Target: terminase small subunit.

Target sequence: MYLIECANAYLAAVQLEQKEMDYQTAFAVMMVKKQLQSHVEFLQSEEMKLAEKYGEKDEKGNVKWTERGTFPYRDADAAAGYQKERRALGMTQVEDDFTVQHAPVPEKITPMQLEALEKFIVFGGEG

Starting binder: MKLNPKTKEEALAQIKEAKKVFEKEAENAGEKEILLLLWLFMFFVRQLWENFDIDDDEELAKEIEKQAKSAFKYYEEVQKKKKKKKQ

Folding the sequences together gives this model.
Amino acid sequence: MYLIECANAYLAAVQLEQKEMDYQTAFAVMMVKKQLQSHVEFLQSEEMKLAEKYGEKDEKGNVKWTERGTFPYRDADAAAGYQKERRALGMTQVEDDFTVQHAPVPEKITPMQLEALEKFIVFGGEG
Amino acid sequence: MKLNPKTKEEALAQIKEAKKVFEKEAENAGEKEILLLLWLFMFFVRQLWENFDIDDDEELAKEIEKQAKSAFKYYEEVQKKKKKKKQ
């Protein structure tokens, strides 16, 4: 399993969190978030290191973060390097030692969310 | 039903929807959780960017920047409210 898959699943779980979910779906979503939180936090941390490596610095030596949470690259080579390393980071393999959850099919789930969660939640099976 | 956007208009629509989700979740989230949610929104934007080679489209890039700036402003507003309530 890749880190990018963990992040996509975590995002989909966040998007599915609603106040009016049935108990089984709410538990499944919560468990997916809990099981993947450390992986997502690691990915976030490593991307910040890449920003430090490739980002343009201000007078104090800090990355010039914009108010929108992005940063300018030092040059075109830095931009290419950042994208290449960020892609490789997302393709880092992690162990598949998570517990698969079971939930009824949610009424409002997108195909993108279904695809992102397919390894983590079995929808519509025996609960 | 589309798994990945096939047009620039679809990509922008998905980004706007993801921003709405971020804003809704941020209302009830703790201080550290809101930052992770903002990062997740920006992560989603970057995922779409890679699929559409957005760097060559100035108009789409400007619209995406507007959405990201709006999300960051919202994050700052929510953080101010939560810190104010703690006082």

All structures and binding outcomes here were computed, and none was measured in an experiment.

## Round 1

The first changes to the binder were N51R/F72M. N51, in helix 2, had no steady partner, while F72, in helix 3, lay against target E67. The predicted consequence was stronger binding, and the variant became the running best.

R51 formed a salt bridge with target E115, and M72 kept the contact with E67. The added charge pair was a plausible source of the gain, although neither change was tested alone.

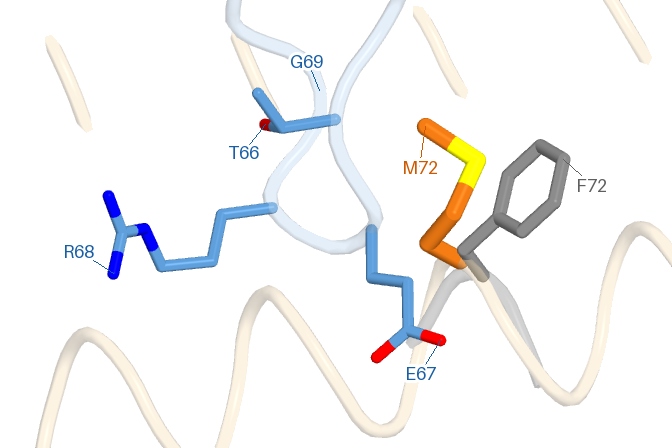
F72M near target T66, E67, R68 and G69, with the old side chain gray, the new one orange and target residues blue. In every panel, a dashed line is a polar contact in that particular model; only those that persist from model to model count as bonds in the text.

## Round 2

M42R replaced a helix 2 methionine that only grazed target R68 and G69. Given this change, the variant was expected to surpass the running best, and it was kept.

R42 packed against both residues and hydrogen-bonded to the backbone of target E67. Arginine's long reach and polar tip probably suited this loop's exposed backbone.

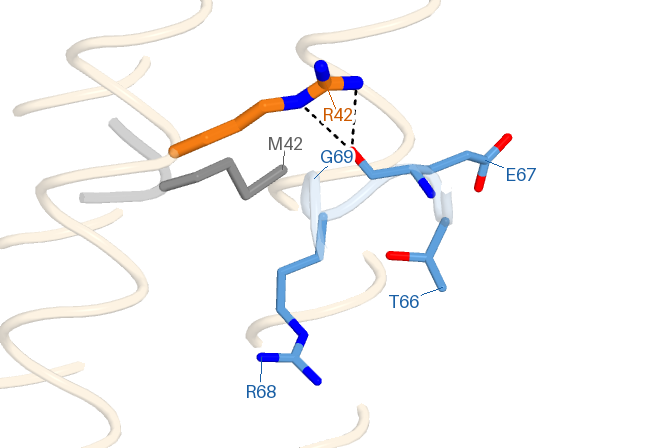
M42R beside target residues T66 to G69.

## Round 3

In K8Q/E31L/R46Q, only R46, in helix 2, had steady target contacts. It paired with E47 but also lay against the like-charged R86. The model indicated a stronger interface, so all three changes were carried forward.

Q46 hydrogen-bonded to target R86 and the G69 backbone, while Q8 and L31 remained unengaged. Elsewhere, binder F22 settled against target L11 and V14, and binder R42 lost its backbone hydrogen bond. Relief of repulsion at position 46 may have helped, but its share could not be isolated.

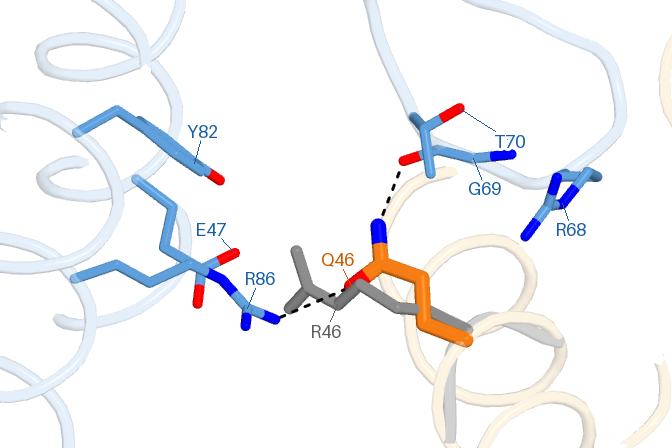
R46Q among target E47, G69 and R86.

## Round 4

E10D/F43Y altered E10, which brushed target P111 from helix 1, and F43, which rested on target I4, A7, N8 and L11 from helix 2. The predicted consequence was weaker binding, and the pair was dropped.

D10 had no steady contact. Y43 stayed on A7 and hydrogen-bonded to N8, but left I4 and L11. A new hydrogen bond may have been poor compensation for that hydrophobic packing.

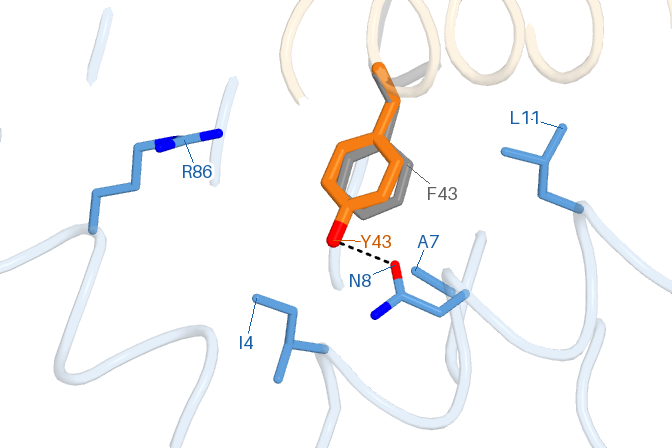
F43Y facing target I4, A7, N8 and L11.

## Round 5

V45D/Q46S/Q47V changed consecutive helix 2 residues. V45 packed against target R68, Q46 hydrogen-bonded to target G69 and R86, and Q47 to target N8. The variant was expected to fall far short of the running best and was discarded.

The model could not place the binder reliably, so no new contacts could be read. Shortening both glutamines and putting a charge at a packing position were possible causes.

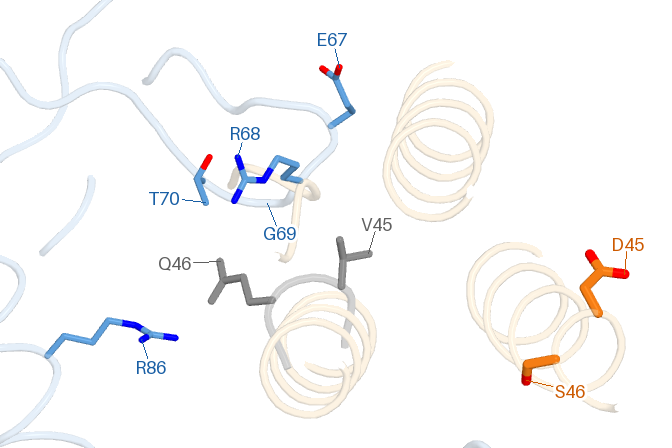
Q46S and V45D laid onto the earlier design's pose, near target R68, G69 and R86.

## Round 6

V21K replaced a helix 1 valine that leaned on target Q15. The model indicated a much weaker interface, and valine stayed.

No dependable binding arrangement emerged. A long, charged side chain may not have fitted where the compact valine had packed.

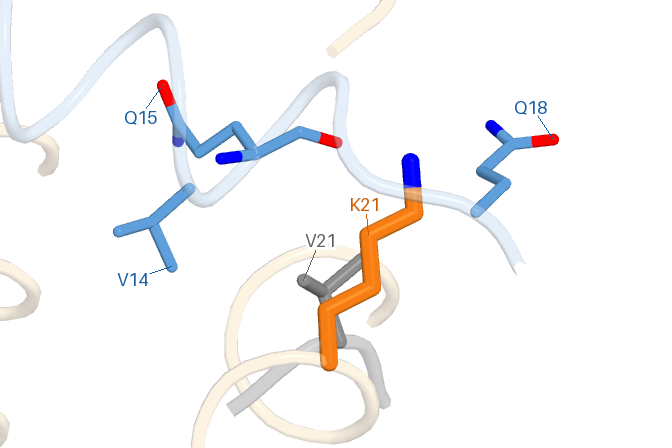
V21K laid onto the earlier design's pose, near target V14, Q15 and Q18.

## Round 7

E25K reversed the charge of a helix 1 glutamate lying close to the similarly negative target E17. The predicted consequence was tighter binding, giving a new running best.

K25 formed a salt bridge with E17 and packed against target V14, although binder Q47 lost its bond to target N8. Repulsion had apparently become attraction, with lysine's hydrocarbon stem adding nonpolar contact.

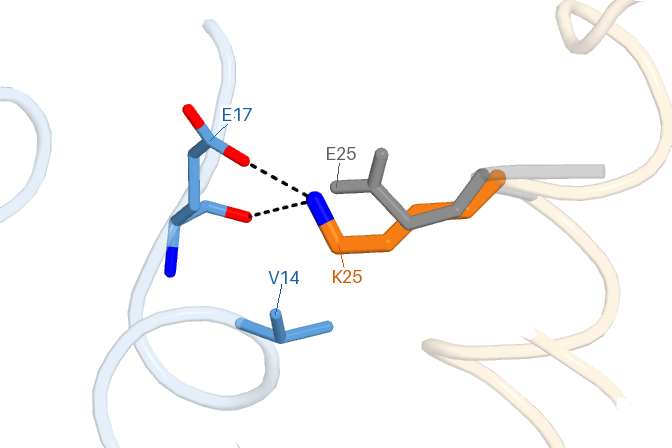
E25K beside target V14 and E17.

## Round 8

A18G/E65I changed A18, which lightly touched target Q15 from helix 1, and E65, which lay against target E67 and R68 from helix 3. The variant was expected to bind far less well than the running best and was set aside.

Its position on the target was uncertain. Glycine could have destabilized helix 1, and isoleucine could have suited the charged loop poorly, but these effects were not separable.

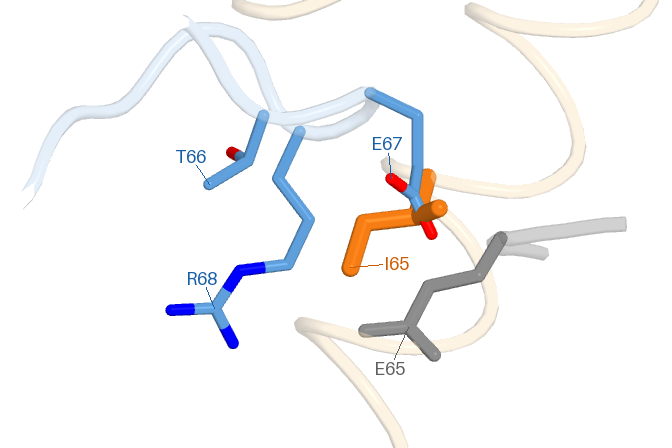
E65I laid onto the earlier design's pose, near target T66, E67 and R68.

## Round 9

R42V shortened the helix 2 arginine, which by now rested on target W65 and G69. The model indicated a greatly weakened interface, so arginine was retained.

V42 had no steady partner. Binder V45 also left target R68, and binder Q46 lost its bond to target G69. The arginine's reach seemed to hold this whole stretch against the loop.

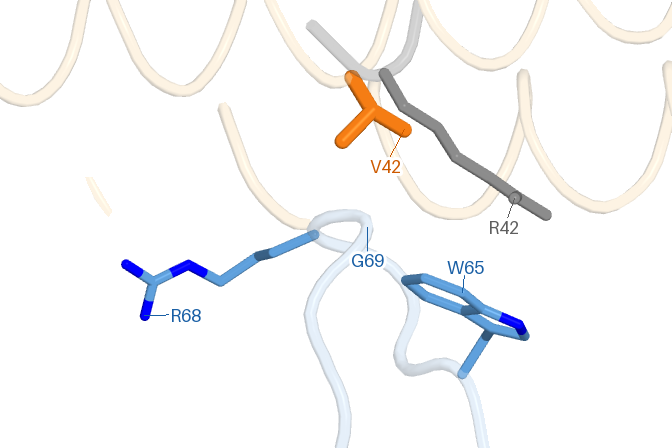
R42V near target W65, R68 and G69.

## Round 10

F43L/W49F reduced two helix 2 aromatics, F43 on target I4, A7, N8 and L11, and W49 on target R68. The predicted consequence was strengthened binding, and both changes were adopted.

L43 packed only on L11, while F49 stayed on R68. Elsewhere, binder E17 hydrogen-bonded to target Q18, binder K32 paired with target E41, and binder Q47 regained target N8. Smaller side chains perhaps let the helices seat better.

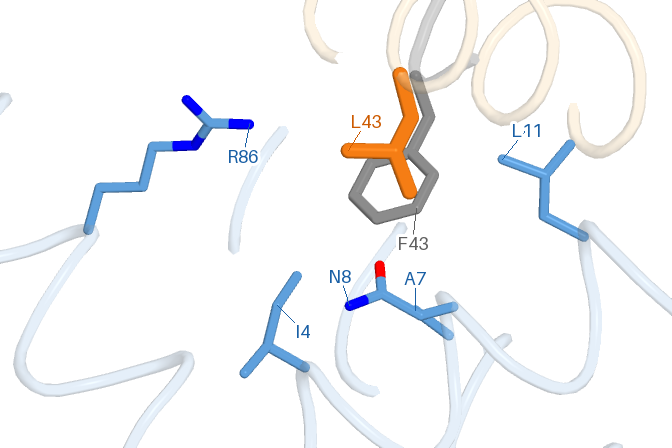
F43L facing target I4, A7, N8 and L11.

## Round 11

L35M/R42S changed helix 2 at L35, whose backbone hydrogen-bonded to target Q44, and R42, which lay on target W65 and G69. The variant was expected to fall short of the running best and was not kept.

M35 preserved the backbone bond, but S42 merely skimmed target R68 and G69, and the new contacts with target Q18 and E41 disappeared. As with valine, insufficient length at position 42 was the likely problem.

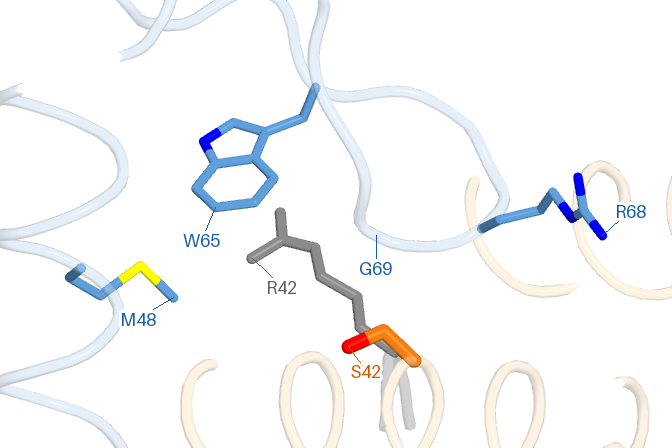
R42S near target M48, W65, R68 and G69.

## Round 12

In Q14F/L48I/R51Q, helix 1's Q14 had rested on target T110. In helix 2, L48 grazed target M112, while R51 packed on it and paired with target E115. The model indicated a much weaker interface, and the changes were dropped.

F14 packed on target Q15 and M112 and made a backbone hydrogen bond to Q15, but I48 and Q51 hardly reached M112. Losing the E115 salt bridge may have mattered, consistent with round 1, though no change was isolated.

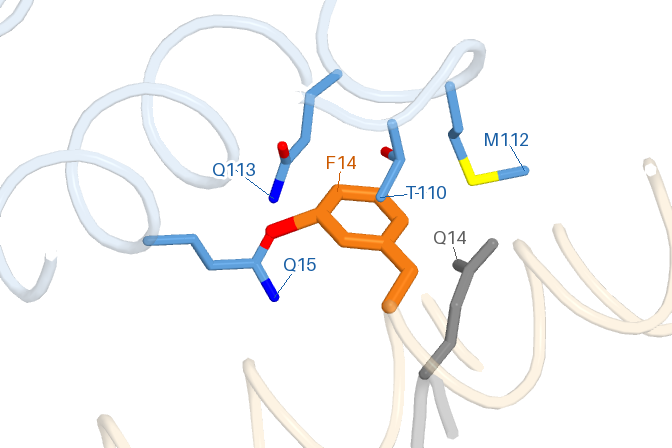
Q14F among target Q15, T110, M112 and Q113.

## Round 13

E33Q/D55A removed charges from E33, unengaged in helix 2, and D55, a loop residue salt-bridged to target R68. The predicted consequence was roughly preserved binding, so the running best stood.

Q33 remained unengaged, and A55 scarcely met R68. That salt bridge appeared dispensable, perhaps because other binder residues still surrounded R68.

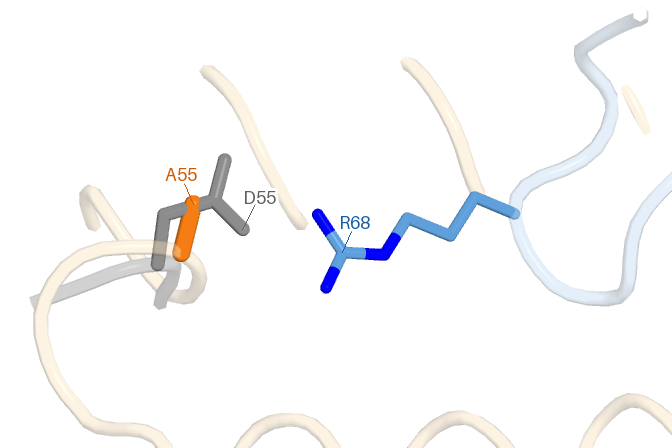
D55A beside target R68.

## Round 14

Q47L/D55A/E77K again changed R68's partner D55, along with Q47, hydrogen-bonded to target N8, and the unengaged E77 in helix 3. The variant was expected to roughly equal the running best and did not replace it.

L47 lightly touched target N8, L11 and M112, A55 brushed R68, and K77 found no partner. The N8 hydrogen bond also seemed nonessential.

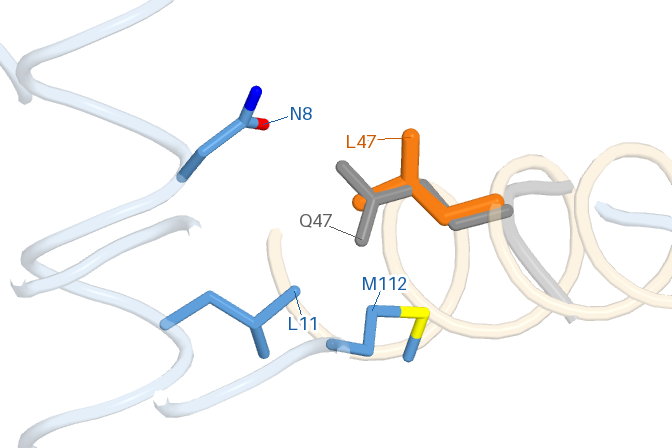
Q47L near target N8, L11 and M112.

## Round 15

V45I enlarged the helix 2 valine packed against target R68. The model left the interface about as strong as before, and valine remained.

I45 packed on the same residue, and binder A68 gained contact with target E67. The site apparently tolerated an extra carbon without rewarding it.

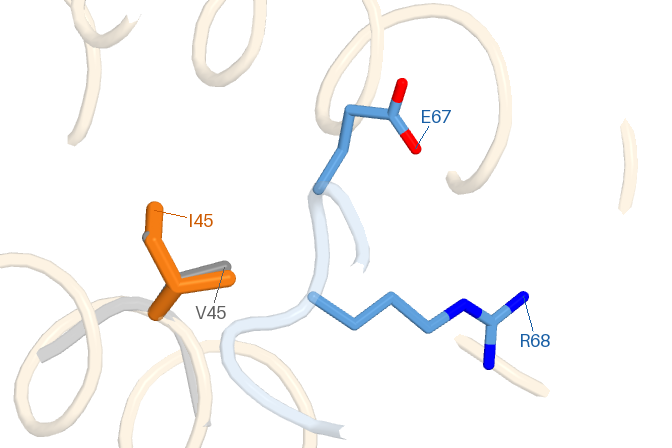
V45I beside target E67 and R68.

## Round 16

L43W/D55R replaced L43, seated on target L11, and D55, paired with target R68. The predicted consequence was weakened binding, and neither change was kept.

W43 spread over target I4, A7, L43 and E47 and hydrogen-bonded to N8, but left L11, as tyrosine had. R55 only grazed R68. Either the added bulk or the like charge near R68 could have been responsible.

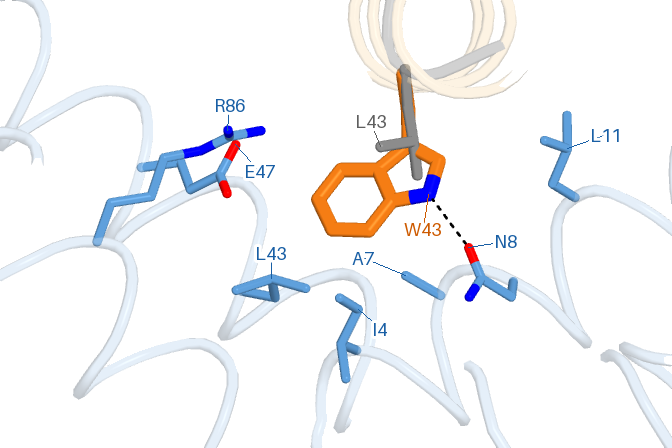
L43W among target I4, A7, N8, L11, L43 and E47.

## The best design and what the predictions favor

The best design came from round 10 and carried K8Q/E25K/E31L/M42R/F43L/R46Q/W49F/N51R/F72M. It was predicted to bind far better than the start, with a confidently modelled interface.

Final binder: MKLNPKTQEEALAQIKEAKKVFEKKAENAGLKEILLLLWLFRLFVQQLFERFDIDDDEELAKEIEKQAKSAMKYYEEVQKKKKKKKQ

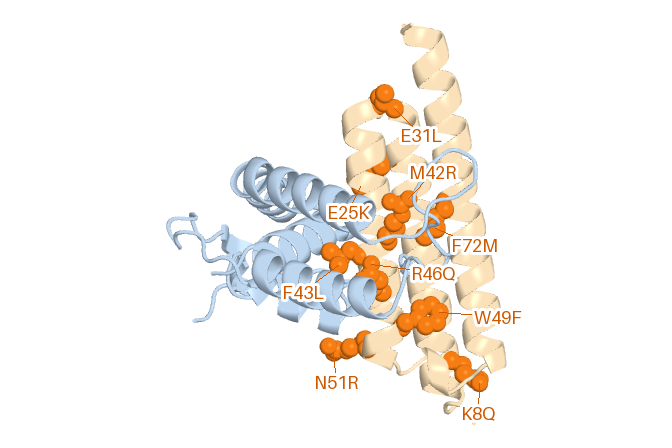
The final complex, with the target pale blue, the binder pale orange and side chains that differ from the start as orange spheres.

The predictions favored a hydrophobic center, with binder F22, L36, W39, L40, L43 and F44 covering the target surface around A7, Y10, L11 and V14. Most of these positions were never varied, so their importance rested on contacts alone. At the target's W65–G69 loop, the model preferred a long arginine at binder position 42 and accepted valine or isoleucine at 45.

Around that center, the predictions favored lysine at binder position 25, opposite target E17. Support for arginine at 51 opposite target E115, neutral glutamine at 46 beside target R86, leucine at 43 and phenylalanine at 49 came only from combined changes. Binder positions 47 and 55 tolerated losing their polar contacts.

The model disfavored short side chains at binder position 42 and lysine at 21. Less certainly, it argued against tyrosine or tryptophan at 43, against facing target charges with like charges, and against the combined substitutions at 45–47 and at 18 and 65.